Reshaping a nanobody against the toxin ParE

The target is ParE, the toxin of a bacterial toxin-antitoxin pair, here from the Terrabacteria group. The binder is a 125-residue nanobody. All structures and outcomes below come from computation, with nothing measured by experiment.

Target sequence: MFIRITPLALVDLQDIKKYIFAELQNQAAAENTLRKIIAAYKKLADVPFLGSSLATKIDVPTDYRFLISGAYLIFYKIEDRYISISRIIYGKRDYAKILFGELA

Starting design: QVQLQESGGGLVQAGGSLRLSCAASGHTSSNFTMGWFRQAPGKEREFVGAISVAISLTSYADSVKDRFTISRDNAKNTVYLEMNNLKPEDTAVYYCAAEGAYAGLELRPEEVDYWGQGTQVTVSS

Co-folded model of the target and the binder:
């Protein structure tokens, strides 16, 4: 299967890089974190179901799946012809709010 | 549609340096990962290194790590491969490659959407 990154997930990667660089003043640490995240979701091309179903973790109906890479959660969906990397979120954030909004 | 045009190949003595360029034209995007593969005679095409344009992050094959540097010029839509401390085993045809569906750093040949024509690099003893 092919992998596609959404515009929001790409911004998530950019924000993670900026945050880690600003926090640690260490470009190598920021880059390593991104390399690990990318290496993790690249495996989904061969093993689409490698991640866990989010529906088993939270009490919300959803087709999101996720991988864990260090402190980050990689949220994705399996589409007909590709895997969509939807968001990449620091695990201690309220990712349900980020993914689903405040459900107006 | 994206076209890739390599330049800068040639003959260089062992220990020398060479800079390859790859100009991209057409429908490029910030999601493109661009990089370099090489193919020595009688061998399979192998990954050399790549840069994700969107996140300005580079990756290299172990055999070239610390000797080769990939950079880009966004204004010219051009990716560079600076090759230092060249060895005879670096002799190959070098191909520019682009992949536009994902911000991966290590490309597989089957993931490449666009290939350049290749430029010969020959490293003499």
């Amino acid at each position: 299967m092919f992998i596609r990154i959404t515009p929001l997930a790409l911004v998530d990667l950019q924000d993670i890089k900026k945050y880690i660089f600003a926090e640690l003043q260490n470009q190598a640490a920021a880059e390593n974190t991104l390399r690990k995240i990318i290496a993790a979701y690249k495996k989904l091309a061969d093993v689409p179901f490698l991640g866990s179903s989010l529906a088993t973790k939270i009490d919300v109906p959803t087709d999101y799946r996720f991988l864990i890479s260090g402190a980050y959660l990689i949220f994705y969906k399996i589409e007909d012809r590709y895997i969509s990397i939807s968001r990449i979120i620091y695990g201690k954030r309220d990712y349900a709010k980020i993914l689903f909004g405040e459900l107006a | 549609q994206v076209q890739l045009q390599e330049s800068g190949g040639g003959l260089v003595q062992a220990g020398g340096s060479l800079r390859l360029s790859c100009a991209a034209s057409g429908h490029t995007s910030s999601n493109f990962t661009m990089g370099w593969f090489r193919q020595a005679p009688g061998k399979e095409r192998e990954f050399v290194g790549a840069i994700s344009v969107a996140i300005s992050l580079t990756s290299y094959a172990d055999s070239v790590k610390d000797r080769f540097t990939i950079s880009r010029d966004n204004a010219k839509n051009t990716v560079y491969l600076e090759m230092n401390n060249l060895k005879p085993e670096d002799t190959a045809v070098y191909y520019c490659a682009a992949e536009g569906a994902y911000a991966g750093l290590e490309l597989r040949p089957e993931e490449v959407d666009y290939w350049g024509q290749g430029t010969q690099v020959t490293v003499s003893s």

Numbering runs sequentially along each chain, without an antibody scheme. The starting design sits against two target helices and a strand, using all three of its binding loops. In CDR1, Asn31 rests on the target's Leu10. In CDR2, Ala54, Ile55 and Leu57 cover the target's Leu10, Leu13, Gln14, Glu31, Leu34 and Arg35, and backbone hydrogen bonds tie the loop to Gln14, Lys17 and Arg35.

In CDR3, Tyr102, Ala103 and Leu105 meet the target's Ile3, Ile5, Arg35, Ile38, Tyr41 and Lys42. The binder's Arg108 and Glu111 form salt bridges with the target's Asp46 and Lys42, respectively. Each trial makes one substitution in the running best, initially this design.

Trial 1. With arginine in place of Ala101, the binder is predicted to outbind the running best. Alanine only grazes the target's strand at Ile3, Arg4 and Ile5. Arginine lies against Arg4, and its backbone forms a hydrogen bond with that of Ile5. Despite the like charges, the long side chain offers packing surface, which may help settle CDR3 along the strand. Arg101 is carried forward.

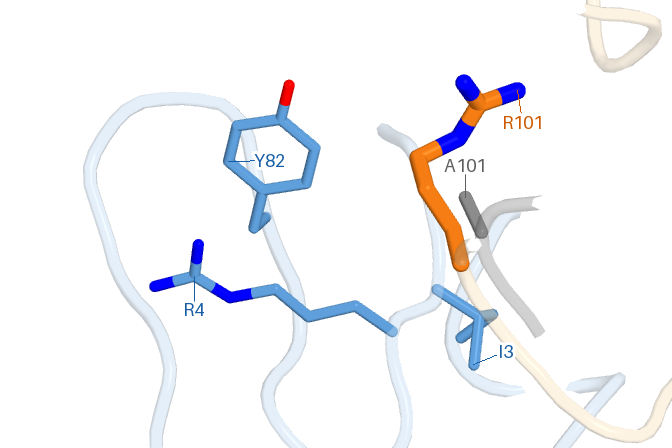
Arginine in place of Ala101 near the target's Ile3, Arg4 and Tyr82, with the old side chain gray, the new one orange and target residues blue. These views use one predicted model apiece and draw its polar contacts as dashes; the text follows the consensus of the predictions, so the two can differ.

Trial 2. The computed verdict on arginine in place of Glu111 is that it is detrimental. Glutamate pairs with the target's Lys42, whereas arginine rests on the target's Phe2. The binder's Ala103 gains contact with Ile5, but its Glu106 loses a backbone hydrogen bond to Lys42. Giving up a complementary charge beside that lysine is the likely cost, and Glu111 stays.

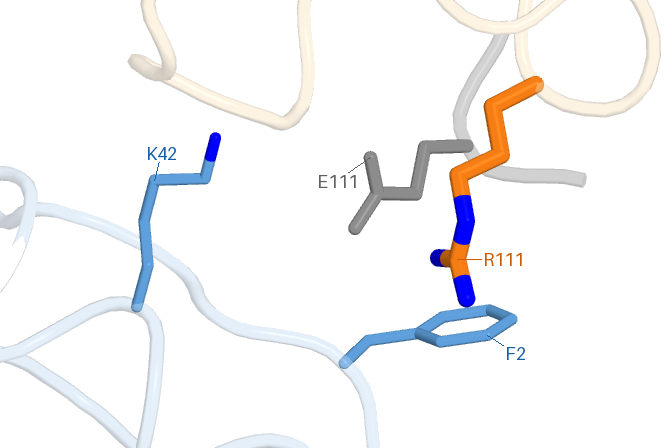
Arginine in place of Glu111, with the target's Phe2 and Lys42.

Trial 3. With alanine in place of Gly104, predicted binding strength is about level with the running best. Glycine brushes the target's Ile38, and alanine makes no lasting contact. The added methyl group seems to find nothing useful to do, so Gly104 remains.

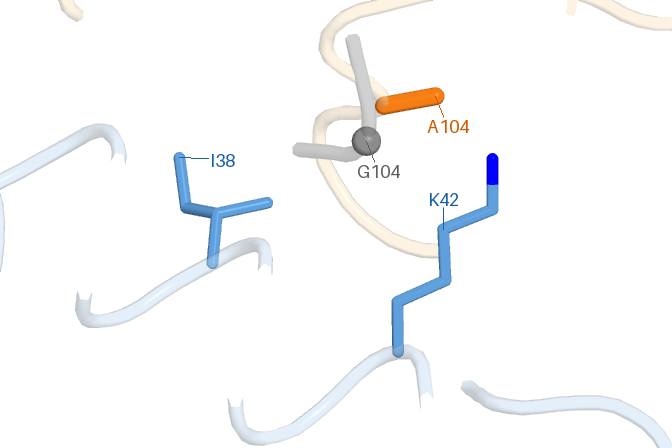
Alanine in place of Gly104, with the target's Ile38 and Lys42.

Trial 4. Serine in place of Thr58 is expected to make the binder neither appreciably tighter nor looser. Both residues make a backbone hydrogen bond to the target's Arg35, which presumably explains why threonine's methyl group is dispensable. The running best keeps Thr58.

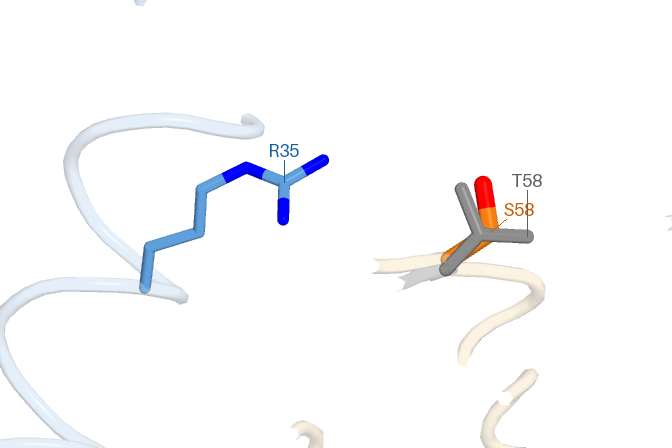
Serine in place of Thr58, with the target's Arg35.

Trial 5. The binder bearing glutamine in place of Leu57 is predicted to stick far worse than the running best. Leucine nestles against the target's Leu34 and the neighboring Glu31 and Arg35, whose side chains have nonpolar stems. The variant cannot be placed on the target with confidence, so its contacts are unknown. A polar amide probably suits this patch poorly, and Leu57 stays.

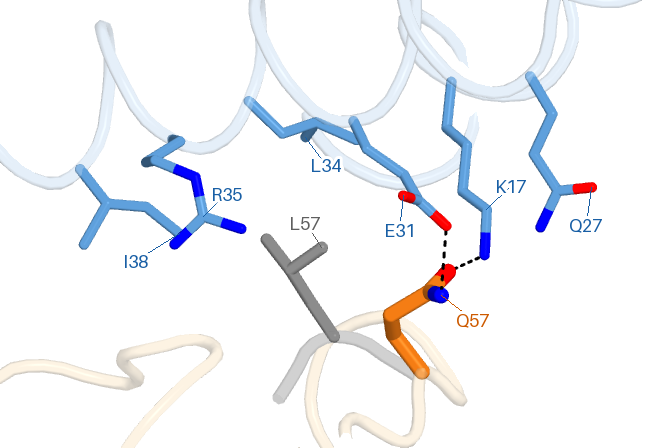
Glutamine in place of Leu57, with the target's Lys17, Gln27, Glu31, Leu34, Arg35 and Ile38.

Trial 6. With aspartate in place of Ile55, the modelled binder falls far short of the running best. Isoleucine fits against the target's Leu13, Gln14 and Leu34, with a backbone hydrogen bond to Lys17. No reliable binding arrangement emerges for the variant. Burying a charge between leucines would be costly, and the nearby lysine apparently cannot compensate. Ile55 is retained.

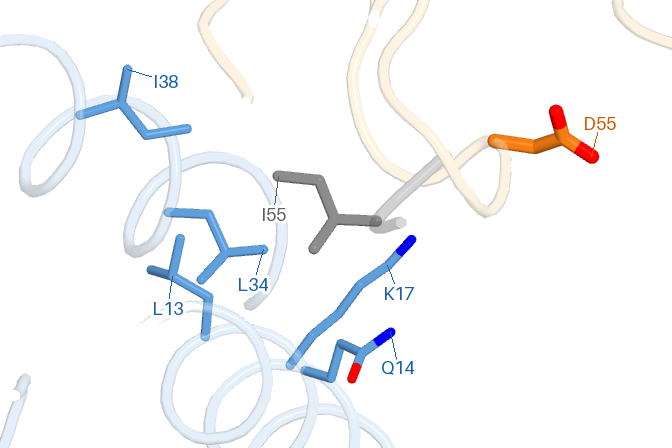
Aspartate in place of Ile55, overlaid on the earlier design's pose, with the target's Leu13, Gln14, Lys17, Leu34 and Ile38.

Trial 7. Phenylalanine in place of Leu57 comes out as detrimental in the prediction. Of leucine's target partners, Glu31, Leu34 and Arg35, the ring keeps only Glu31. The binder's Ile55 also slips off Leu34, and its Thr58 and Glu106 lose their backbone hydrogen bonds to the target, although Glu106 gains a salt bridge with Arg35. Being hydrophobic is apparently not enough here, and shape matters too. Leu57 stays.

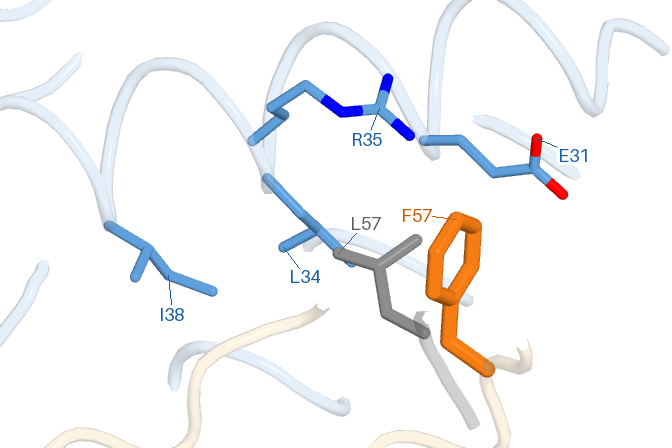
Phenylalanine in place of Leu57, with the target's Glu31, Leu34, Arg35 and Ile38.

Trial 8. Computed binding strength with arginine in place of Ser56 is roughly that of the running best. In these models, either residue only skims the target's Lys17. The binder's Arg101 picks up contact with the target's Phe2, to no clear benefit. Position 56 seems peripheral enough to tolerate a long, charged side chain, and it remains serine.

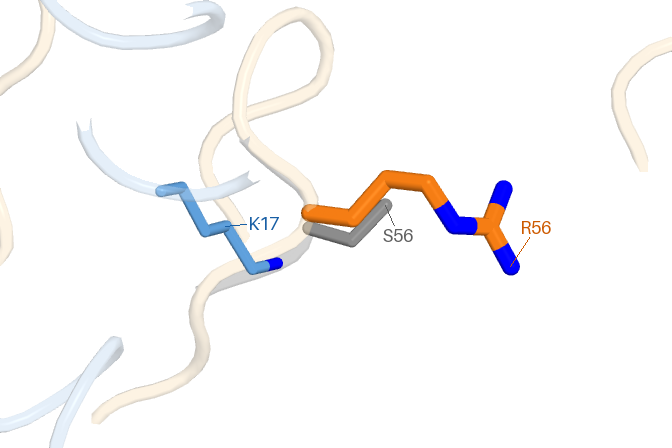
Arginine in place of Ser56, with the target's Lys17.

Trial 9. Glutamine in place of Glu111 is predicted to make a looser binder than the running best. The salt bridge with the target's Lys42 disappears, and no stable contact replaces it. Glutamine has nearly glutamate's shape but no charge, which points to the charge as the useful feature. Glu111 is kept.

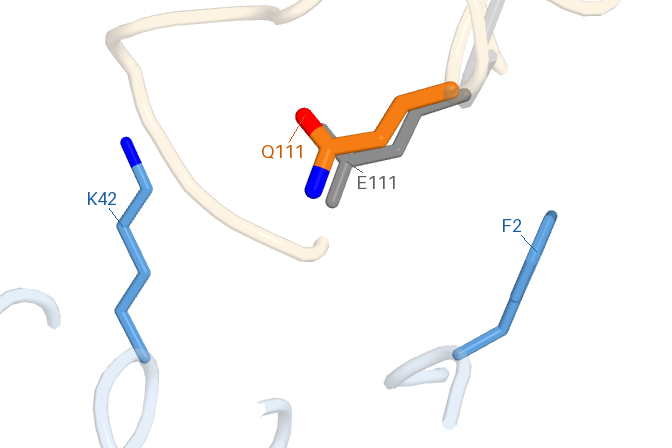
Glutamine in place of Glu111, with the target's Phe2 and Lys42.

Trial 10. The binder bearing phenylalanine in place of Ala54 is expected to stick about as well as the running best. The ring keeps alanine's contact with the target's Leu10 and the backbone hydrogen bond to Gln14, while adding packing against Val11 and Gln14. The contacts do not explain why the extra surface brings no gain. Ala54 remains.

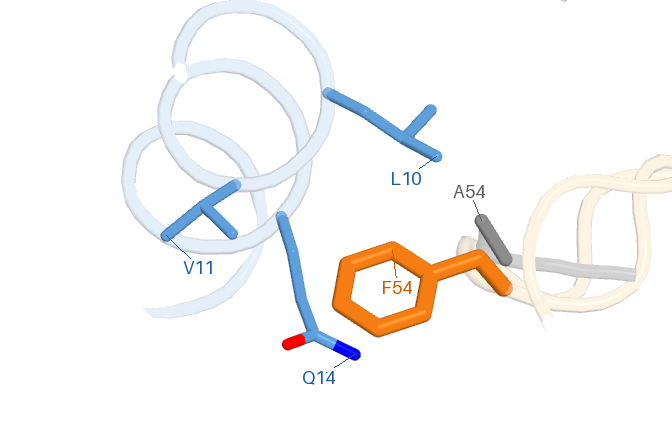
Phenylalanine in place of Ala54, with the target's Leu10, Val11 and Gln14.

Trial 11. With leucine in place of Glu111, the binder is predicted to underperform the running best. Leucine trades the salt bridge with the target's Lys42 for contact with Phe2, and the binder's Glu106 again loses its hydrogen bond to Lys42. Positive, neutral polar and hydrophobic replacements all fare worse, consistent with a preference for negative charge. Glu111 stays.

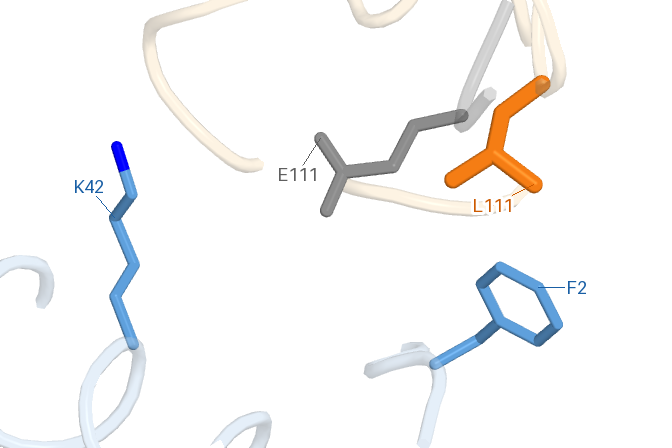
Leucine in place of Glu111, with the target's Phe2 and Lys42.

Trial 12. The computed effect of isoleucine in place of Ser52 is beneficial. Serine has no persistent target contact, and isoleucine only just reaches the target's Ile38. More changes nearby: the binder's Phe32 now lies against the target's Ile5 and Leu10, and its Ala54 against Gln14, although the Glu111 salt bridge is absent from this model. The branched side chain may work indirectly, by bracing the loops. Ile52 joins the running best.

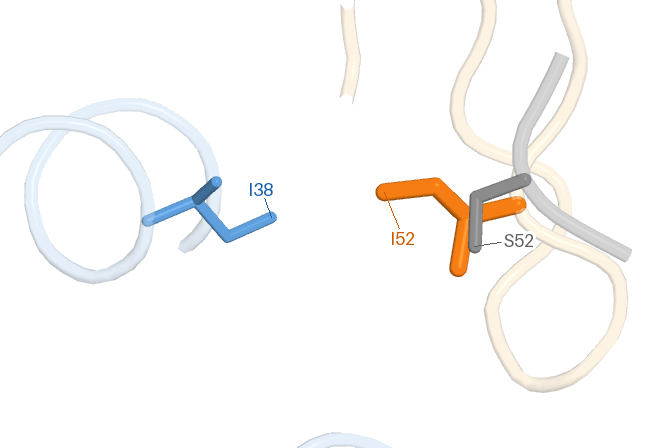
Isoleucine in place of Ser52, with the target's Ile38.

Trial 13. With tryptophan in place of Phe32, predicted binding strength is lower than for the running best. Phenylalanine spans the target's Ile5 and Leu10, but tryptophan holds on to Leu10 alone. The larger ring system probably fits less well between strand and helix, so Phe32 stays.

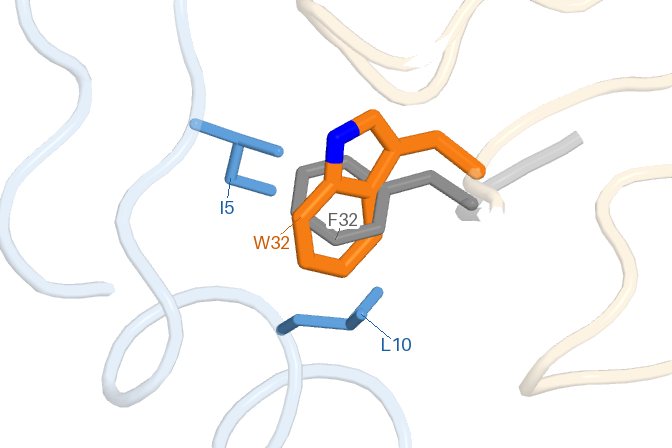
Tryptophan in place of Phe32, with the target's Ile5 and Leu10.

Trial 14. Serine in place of Phe32 is expected to loosen binding relative to the running best. The small polar side chain hardly reaches the target's Ile5 and Leu10, and new contact between the binder's Ala103 and Ile5 does not make up the difference. With both larger and smaller residues doing worse, phenylalanine looks well sized for this nonpolar spot and is retained.

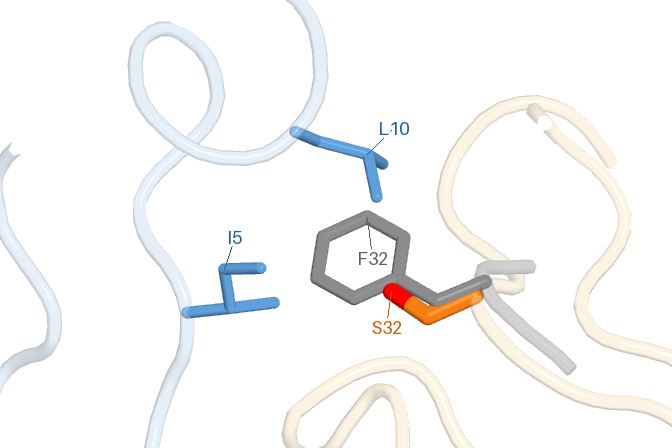
Serine in place of Phe32, with the target's Ile5 and Leu10.

Trial 15. The binder bearing methionine in place of Ala54 sticks, by prediction, about as well as the running best. Methionine preserves the packing and backbone hydrogen bond with the target's Gln14 and extends over Leu10 and Val11. As with phenylalanine, more contact brings no clear advantage, suggesting that this site has room for bulk without needing it. Ala54 stays.

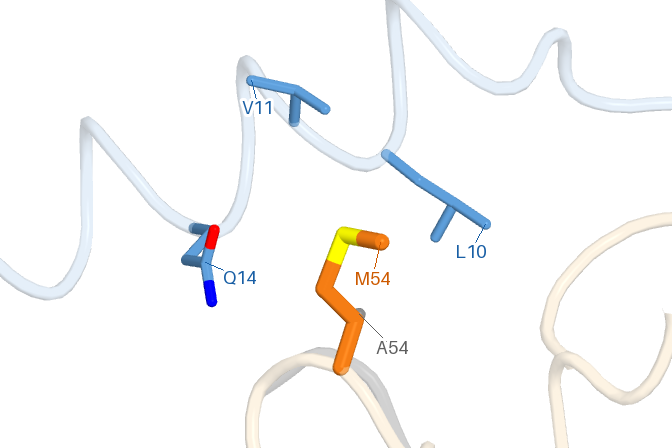
Methionine in place of Ala54, with the target's Leu10, Val11 and Gln14.

Trial 16. With tyrosine in place of Leu57, the binder is predicted to lag far behind the running best. Leucine here rests on the target's Glu31 and Arg35, while tyrosine sits on Arg35 and Ile38, and the whole binder shifts. Its Phe32 leaves the target's Ile5, and its Thr58 and Arg101 lose their backbone hydrogen bonds. Its Tyr102 and Ala103 find new contacts around Ile5, apparently not enough to compensate. Both aromatic rings tried at 57 seem to disturb the surrounding fit, and leucine is kept.

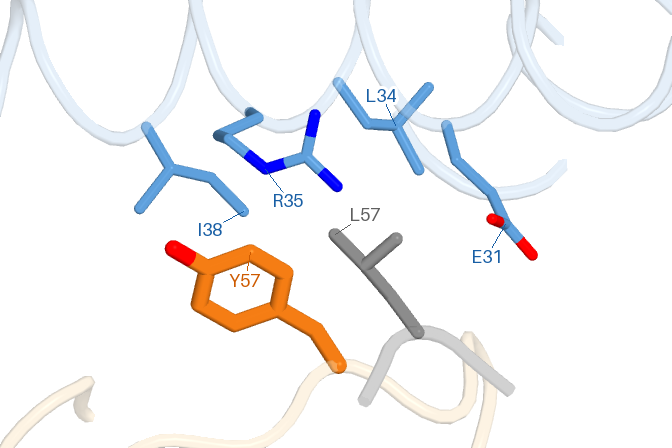
Tyrosine in place of Leu57, with the target's Glu31, Leu34, Arg35 and Ile38.

Trial 17. Phenylalanine in place of Tyr102 has a beneficial predicted effect. Both rings lie against the target's Ile3 and Lys42, with a backbone hydrogen bond to Tyr41, so the contacts do not explain the gain. One possibility is that removing the hydroxyl spares the cost of stripping water from a poorly partnered polar group. Phe102 is carried forward.

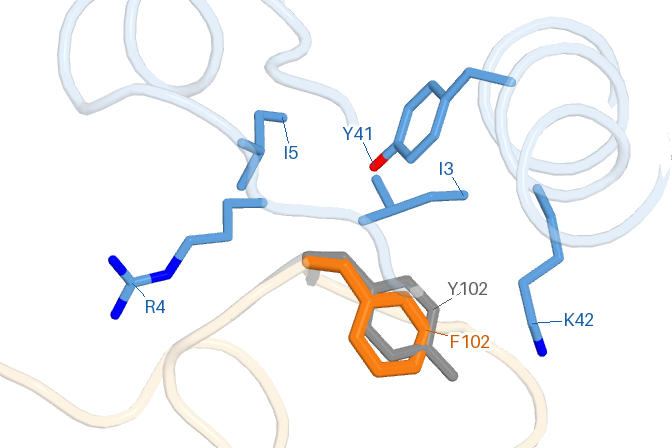
Phenylalanine in place of Tyr102, with the target's Ile3, Arg4, Ile5, Tyr41 and Lys42.

The overall best design combines Ile52, Arg101 and Phe102, and is predicted to bind far better than the starting design. Its interface is modelled with confidence and again includes the salt bridge from Glu111 to the target's Lys42.

Final design: QVQLQESGGGLVQAGGSLRLSCAASGHTSSNFTMGWFRQAPGKEREFVGAIIVAISLTSYADSVKDRFTISRDNAKNTVYLEMNNLKPEDTAVYYCAAEGRFAGLELRPEEVDYWGQGTQVTVSS

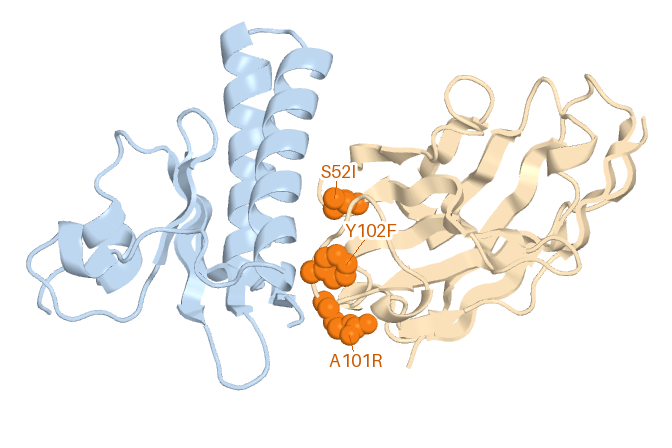
The final complex, with the target pale blue, the binder pale orange and the side chains that differ from the start shown as orange spheres.

Against ParE, the predictions favor well-fitted nonpolar side chains supported by backbone hydrogen bonds. The binder's Ile55 and Leu57 appear to anchor CDR2 around the target's Leu34, and Phe32 bridges the target's Ile5 and Leu10. Isoleucine is preferred to serine at binder position 52. In CDR3, the models favor arginine at 101 beside the target's strand, phenylalanine at 102 against its Ile3 and Lys42, and negatively charged glutamate at 111 near that same lysine.

Binder positions 54, 56, 58 and 104 tolerate the substitutions tried but gain nothing clear from them. The changes the predictions warn against are aspartate at 55, a polar or aromatic residue at 57, a much smaller or larger side chain at 32, and removing or reversing the charge at 111.